Student: The target is the transcription elongation factor GreA, from Bacillota. Its sequence, possibly a single domain, is: MVRVTLSEASFNSLIKHLVKVEEEKKELIEKYFLEPSKERNEFEKLIEDYIKHIEQLVRNAKKTQNLDNRLPFVTIGSEVEVLDLSYQEVFKYRIVNPFQINIKEGDVSFLSPMGKSLLLKKVGDEIEVRAPGGVFFYKVKSIQLLQGEIE

The starting minibinder is: MKLSQKFINKAVLKIYELIEKGAKVEEIVSELRKMGLDNKEIKKIFAKFVLLHGKSEELEEEIEEYLEEN

In silico complex, binder last:
């Protein structure tokens, strides 16, 4: 079993995140998925799988006092650099909960086509994103959890 | 297509804010034109907005229809 190393700050942030994401799941269902539907089932599967990955990460992680804020995969609240493979341009995005107040430039909803495609991806992964505006291809270049961002 | 990342993010945020205030297609397009965007650029920016924030297909169709007529 390969253990991931996390800073103490990142580890503590992820623990708090697990508690918060369970609450946000309920709020998102109430706001966006109140009626039983295929979309609700897809959301529940997405968020439950996400929670399991975060749980496994914190359960297996080795803590360090280094201030390394890198993460092994894309999370809600993480800052992600991607390379647009069609134009060879680098973009920096922050994955957010659409319930979040004060959406900022560069924010990406984890429920959007881009956000869903990035969630849980690792550095080096290439993704194909299908959206109404076309098909887009990206490569994950970096993943960081900036202190205080996952809240 | 050749717009800077900073400008693209600003325009996407503007669309987000207008939708949150209940703005209709005409107002959204008008505000983007005030930013100096032509119809081709507006289509690309709105496609980017949907990619990053995911909104209803209905609104997307309304924007495209409006741009064809106006």
């Amino acid at each position: 079993m390969v253990r991931v190393t996390l800073s103490e700050a990142s580890f503590n942030s992820l623990i708090k995140h697990l508690v918060k994401v369970e609450e946000e799941k309920k709020e998102l269902i109430e706001k966006y998925f109140l009626e039983p539907s295929k979309e609700r089932n897809e959301f529940e599967k997405l968020i439950e799988d996400y929670i399991k990955h975060i749980e496994q990460l914190v359960r297996n992680a080795k803590k360090t006092q280094n201030l390394d804020n890198r993460l092994p995969f894309v999370t809600i609240g993480s800052e992600v650099e991607v390379l647009d493979l069609s134009y060879q341009e680098v973009f920096k995005y922050r994955i957010v909960n659409p319930f979040q107040i004060n959406i900022k430039e560069g924010d990406v909803s984890f429920l959007s086509p881009m956000g869903k495609s990035l969630l849980l991806k690792k550095v080096g992964d290439e993704i194909e994103v299908r959206a109404p505006g076309g098909v887009f291809f990206y490569k994950v270049k970096s993943i960081q959890l900036l202190q205080g961002e996952i809240e | 297509m050749k717009l800077s990342q900073k400008f693209i993010n600003k325009a996407v945020l503007k669309i987000y804010e207008l939708i949150e205030k209940g703005a209709k297609v005409e107002e959204i397009v008008s505000e983007l034109r005030k930013m100096g965007l032509d119809n081709k650029e507006i289509k690309k920016i709105f496609a980017k907005f949907v990619l990053l924030h995911g909104k209803s297909e209905e609104l997307e169709e309304e924007i495209e229809e409006y741009l064809e007529e106006n």

Where does it sit?

Tutor: Against target strands carrying Phe91, Tyr93 and Val108, a helix carrying Met114, and loops around Ile103 and Pro132. All structures and binding changes here are computed predictions, not measurements. Each round makes one substitution in the template, the best binder so far.

Student: The first round puts leucine in place of Glu60, in helix 4, which grazes the target's Pro132 and Gly133. What happens?

Tutor: Computed binding goes up, and this becomes the template. Leucine rests against Pro132, whose nonpolar ring probably suits a hydrocarbon better than a carboxylate.

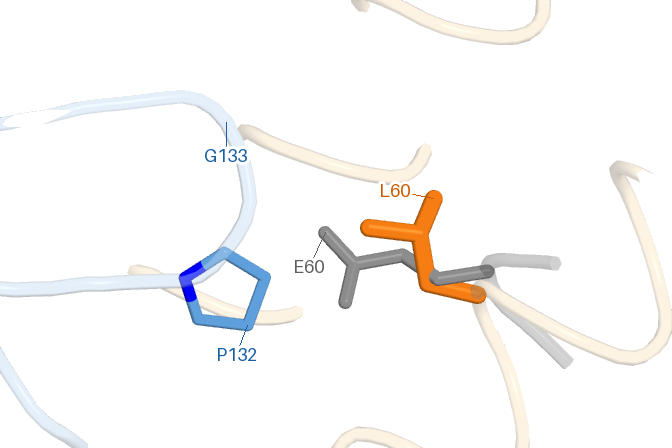
Leucine (orange) in place of Glu60 (gray), with target Pro132 and Gly133 (blue). Throughout, dashed lines are the polar contacts of just the one model drawn; the discussion ignores those that don't recur across predictions.

Student: And leucine in place of Glu57, which lies against the same target proline?

Tutor: That is inferior by the score, with no reliable pose. Nonpolar character alone apparently isn't enough near this proline.

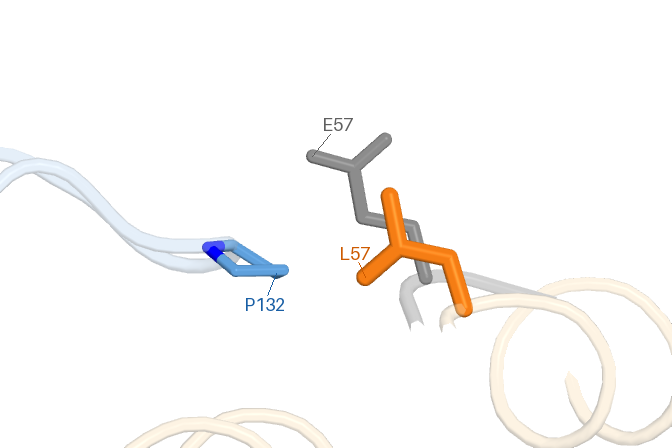
Leucine in place of Glu57, with target Pro132.

Student: What about alanine in place of Leu51? This helix 3 residue touches the target's Met114 and Phe136, and its backbone hydrogen-bonds to Ser112 and Met114.

Tutor: The modelled interaction gets much weaker, and the binder cannot be placed confidently. A methyl group probably leaves that hydrophobic pocket unfilled.

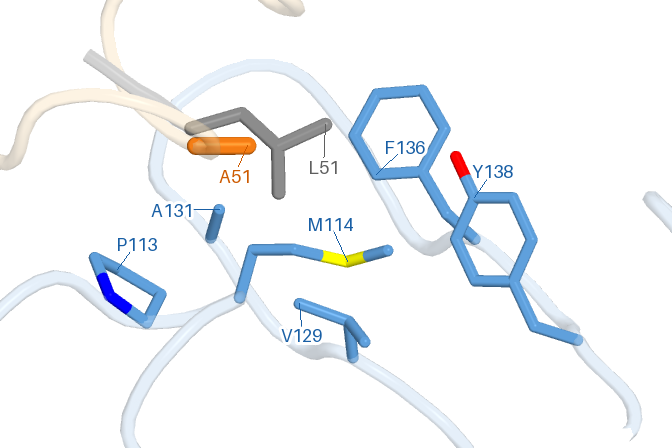
Alanine in place of Leu51, with target residues including Met114, Val129 and Phe136.

Student: Suppose we put tyrosine in place of Glu57, against the target's Pro132.

Tutor: Computed binding goes down, and the pose is uncertain. Aromatic rings often stack on proline, but nothing supports that here.

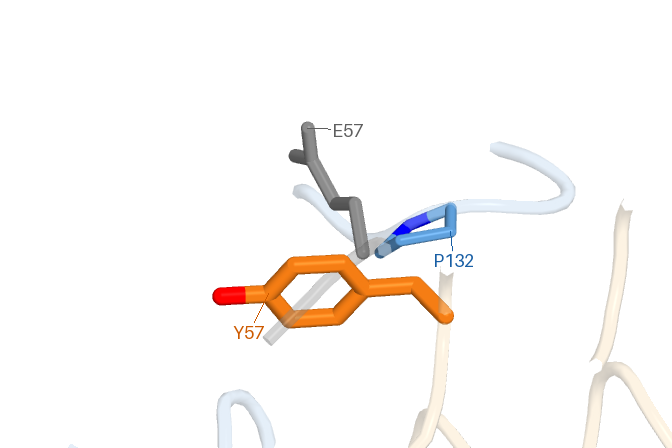
Tyrosine in place of Glu57, with target Pro132.

Student: How about isoleucine in place of Lys55, a loop residue touching the target's Tyr32 and Leu111?

Tutor: It is inferior by the score and yields no dependable pose. Perhaps the loop needs a flexible, polar side chain.

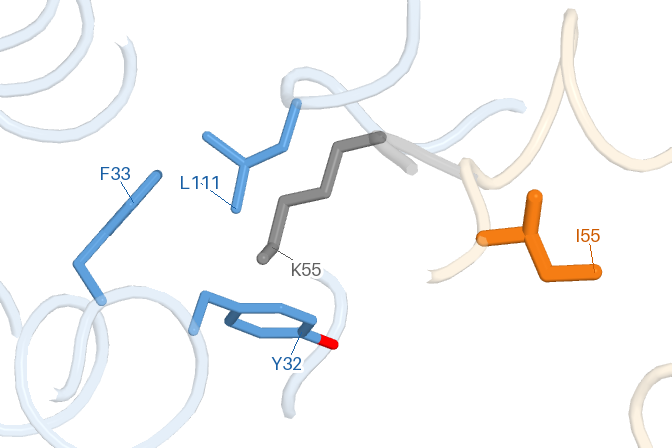
Isoleucine in place of Lys55, overlaid on the earlier design's pose, with target Tyr32, Phe33 and Leu111.

Student: Next is methionine in place of Leu52, in helix 3. The leucine contacts the target's Tyr93, Val108 and Met114, with backbone hydrogen bonds to Ser109 and Ser112.

Tutor: The modelled interaction gets stronger, so methionine joins Leu60 in the template. It keeps those bonds and the Tyr93 and Val108 contacts, and reaches the target's Gly106, though Met114 drops out in this model. A longer, unbranched chain may follow the surface better.

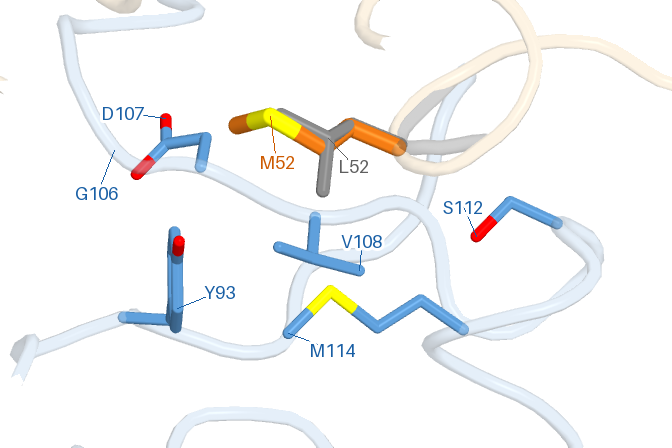
Methionine in place of Leu52, with target residues including Tyr93, Gly106 and Val108.

Student: And serine in place of Gln5, in helix 1, which touches the target's Phe91 and hydrogen-bonds to Tyr93?

Tutor: Computed binding goes up sharply, and serine is carried forward. It stays against Phe91 and trades the Tyr93 bond for one to the backbone of the target's Val90. Binder Lys2 now meets target Glu89, and binder Ile8 meets target Tyr87 and Phe91, although binder His53 loses its packing against target Asp107. The shorter side chain probably lets the helix settle closer to the strand.

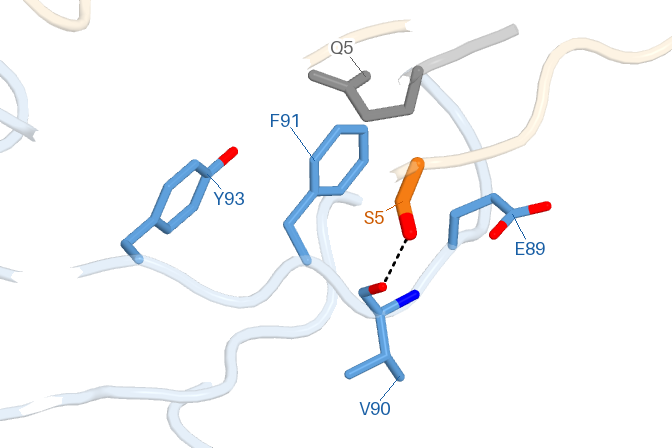
Serine in place of Gln5, with target Glu89, Val90, Phe91 and Tyr93.

Student: What does arginine in place of Glu57 do, beside the target's Pro132?

Tutor: The modelled interaction gets weaker. The proline contact survives, while target Glu89 packs with binder Ser5 instead of Lys2. Losing the negative charge could matter, as it could with leucine and tyrosine.

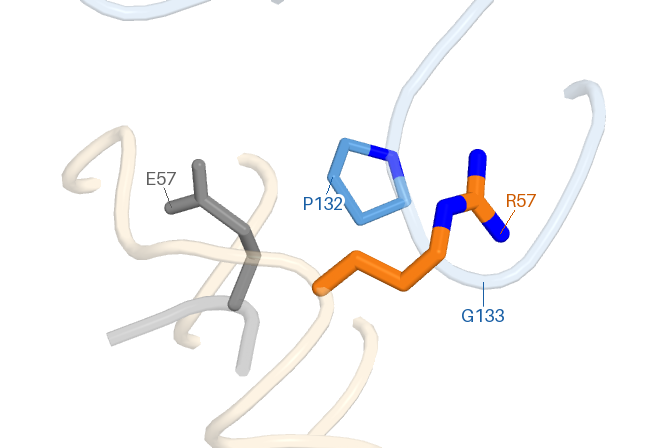
Arginine in place of Glu57, with target Pro132 and Gly133.

Student: Consider tryptophan in place of Lys48, in helix 3. The lysine forms a salt bridge with the target's Asp84, hydrogen-bonds to Tyr93 and lies against Tyr87 and Phe91.

Tutor: By the score, it is inferior. Tryptophan still touches Tyr87 and Phe91, but both polar links disappear. Binder Lys2 and Leu3 gain hydrogen bonds to target Tyr87, while binder Lys2, Lys44 and Met52 each lose a contact. Lysine probably fits because it offers both a hydrocarbon stem and a charged tip.

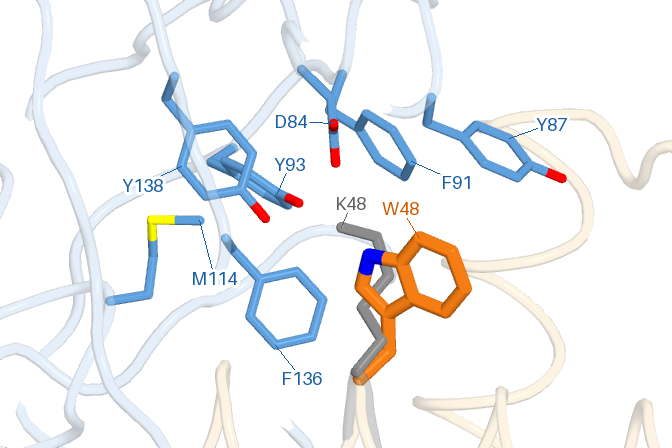
Tryptophan in place of Lys48, with target residues including Asp84, Tyr87, Phe91 and Tyr93.

Student: And valine in place of Ile45, in the same helix, which just brushes the target's Tyr87?

Tutor: Computed binding goes down. Valine brushes Tyr87 too, but binder Lys44 loses that tyrosine, and target Glu89 exchanges its salt bridge with binder Lys2 for contacts with Ser5. Ile45 may help position its neighbours.

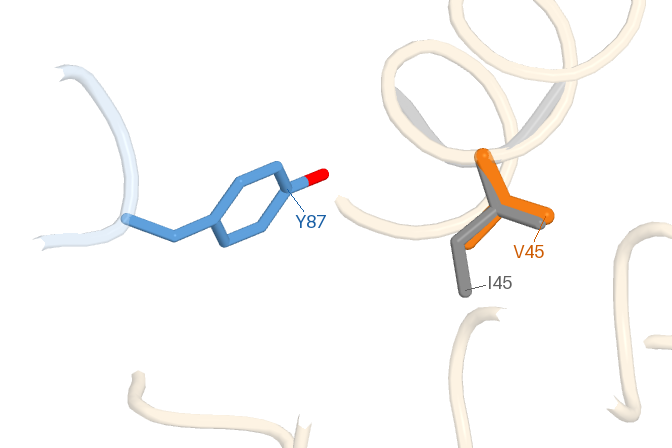
Valine in place of Ile45, with target Tyr87.

Student: What of lysine in place of Tyr16, which rests on the target's Ile103 from helix 1?

Tutor: The modelled interaction gets weaker. Lysine still reaches Ile103, but probably covers it less well than a ring does. Binder Lys2 again gives up target Glu89 to Ser5.

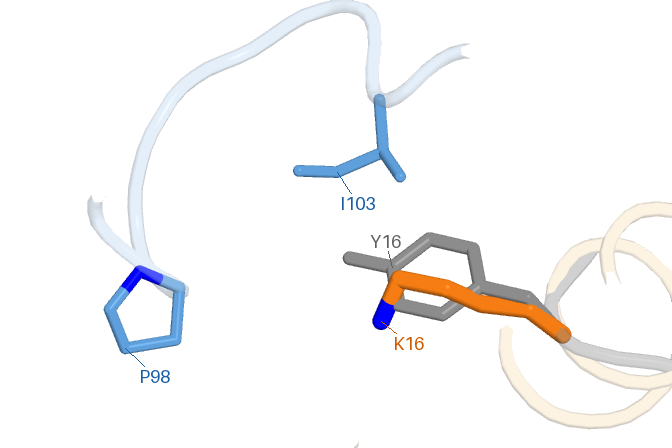
Lysine in place of Tyr16, with target Pro98 and Ile103.

Student: How does threonine in place of Ile8 fare, against the target's Tyr87 and Phe91?

Tutor: It is inferior by the score. Both contacts remain, but a smaller, more polar side chain likely matches those rings less well.

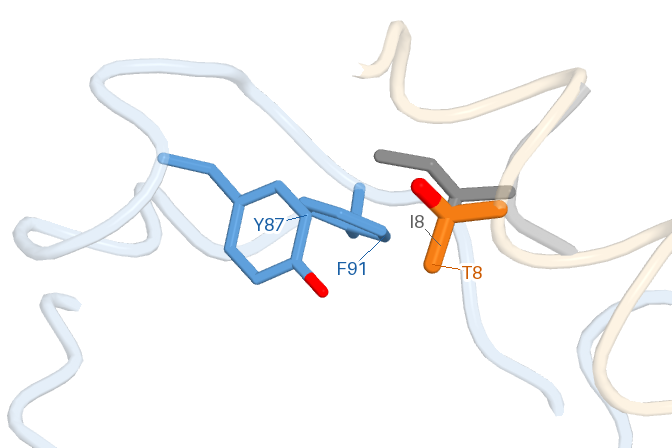
Threonine in place of Ile8, with target Tyr87 and Phe91.

Student: And glutamine in place of Glu57, on the target's Pro132?

Tutor: Computed binding goes down. Pro132 stays in contact, while target Glu89 gains a bond to binder Ser5 and loses packing with Lys2. Glutamine is nearly glutamate's shape, which suggests the charge matters, though the contacts show no partner for it.

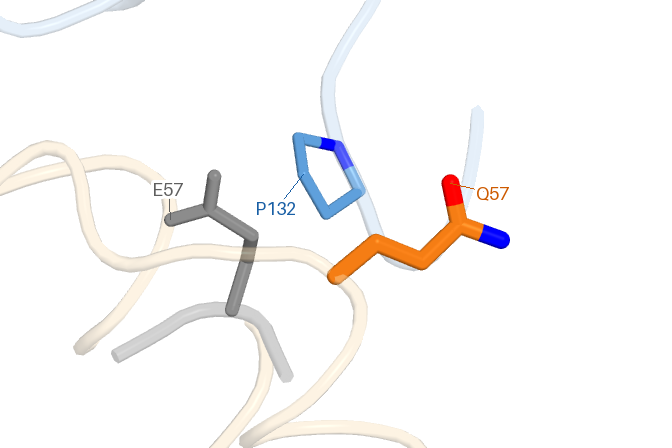
Glutamine in place of Glu57, with target Pro132.

Student: What about isoleucine in place of Val50, which meets the target's Pro132 from helix 3?

Tutor: That gives a weaker modelled interaction. The proline contact holds, but binder Lys2 loses target Glu89. The extra bulk may nudge the binder out of position.

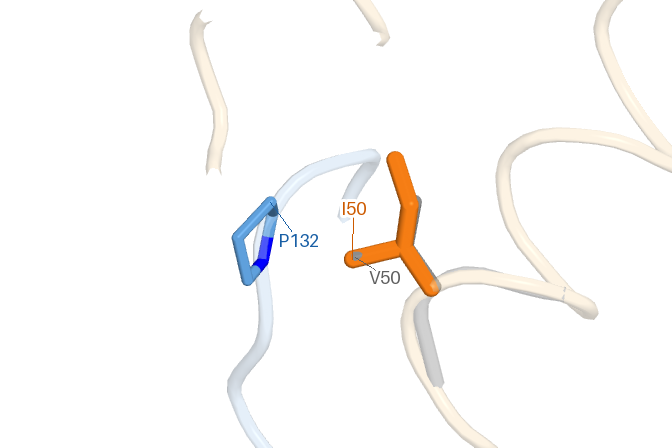
Isoleucine in place of Val50, with target Pro132.

Student: Take leucine in place of Ile8, again at the target's Tyr87 and Phe91.

Tutor: It is far inferior by the score. Leucine touches both rings, yet binder Lys2 and Lys44 lose target Glu89 and Tyr87 respectively. Together with threonine, this suggests the position needs isoleucine's shape as well as its hydrophobicity.

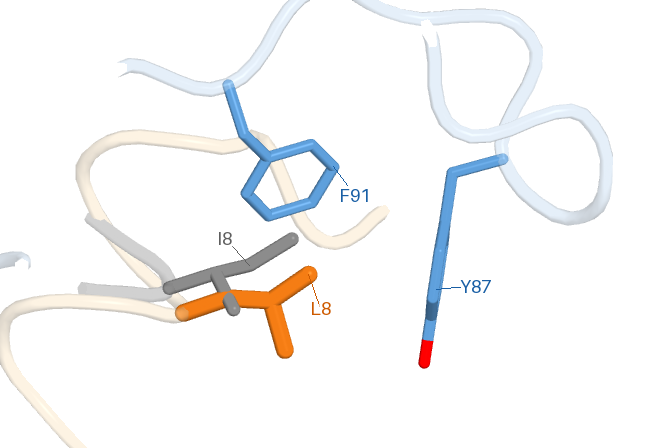
Leucine in place of Ile8, with target Tyr87 and Phe91.

Student: And methionine in place of Leu13, in helix 1, along the target's Ile103, Lys104 and Glu105?

Tutor: Computed binding is about unchanged, so the template stays. Methionine touches the same residues, though binder Asn9 loses target Gly106 and binder His53 loses its bond to target Asp107. This loop seems to accept either nonpolar chain.

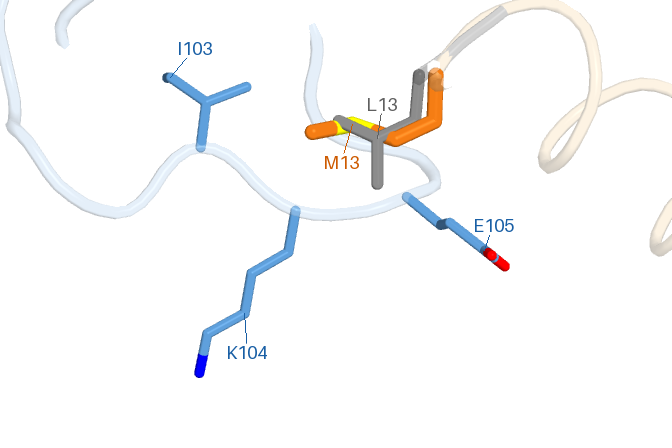
Methionine in place of Leu13, with target Ile103, Lys104 and Glu105.

Student: What about isoleucine in place of Leu51, which now contacts the target's Pro113, Met114, Val129, Phe136 and Tyr138, alongside its backbone bonds?

Tutor: The modelled interaction gets weaker. The bonds persist, but the target's Pro113 and Val129 slip out of reach, and binder Val50 leaves target Pro132. Like alanine, isoleucine probably fills the pocket less completely.

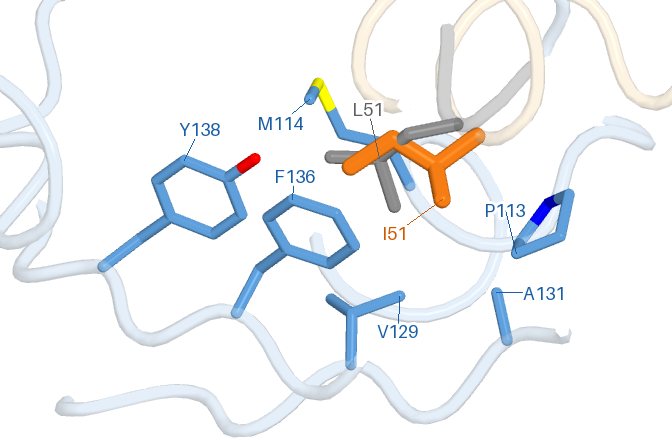
Isoleucine in place of Leu51, with target residues including Pro113, Val129 and Phe136.

Student: Which design comes out best?

Tutor: The one with Ser5, Met52 and Leu60. It is far superior to the start by the score, with a confidently predicted interface: MKLSSKFINKAVLKIYELIEKGAKVEEIVSELRKMGLDNKEIKKIFAKFVLMHGKSEELLEEIEEYLEEN

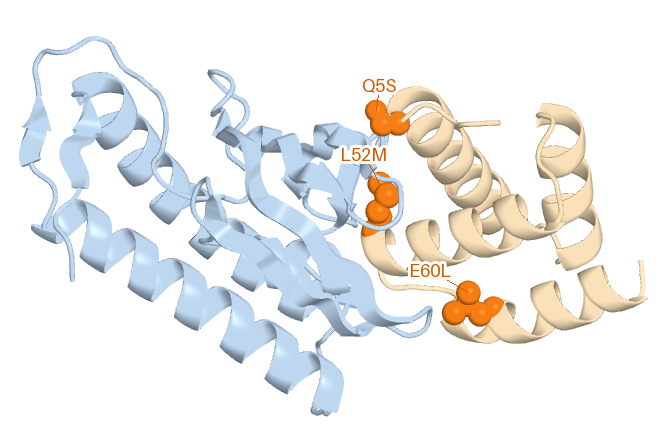
The final complex, with the target pale blue, the binder pale orange and the substituted side chains as orange spheres.

Student: So what does this target want from a binder?

Tutor: The predictions favor a hydrophobic anchor backed by backbone hydrogen bonds: binder Leu51 among the target's Met114, Val129 and Phe136, and binder Met52 over its Tyr93 and Val108. Along the target's Tyr87 and Phe91, they favor a small, hydrogen-bonding Ser5, a closely fitted Ile8, and Lys48 paired with target Asp84. The target's Ile103 loop suits an aromatic at binder position 16 and leucine or methionine at 13, while its Pro132 suits binder Val50, Glu57 and Leu60.

They disfavor shrinking or reshaping binder Leu51, Ile8 or Ile45, enlarging Val50, and removing the native charge at Lys48, Lys55 or Glu57. Even swapping leucine and isoleucine can cost predicted binding here.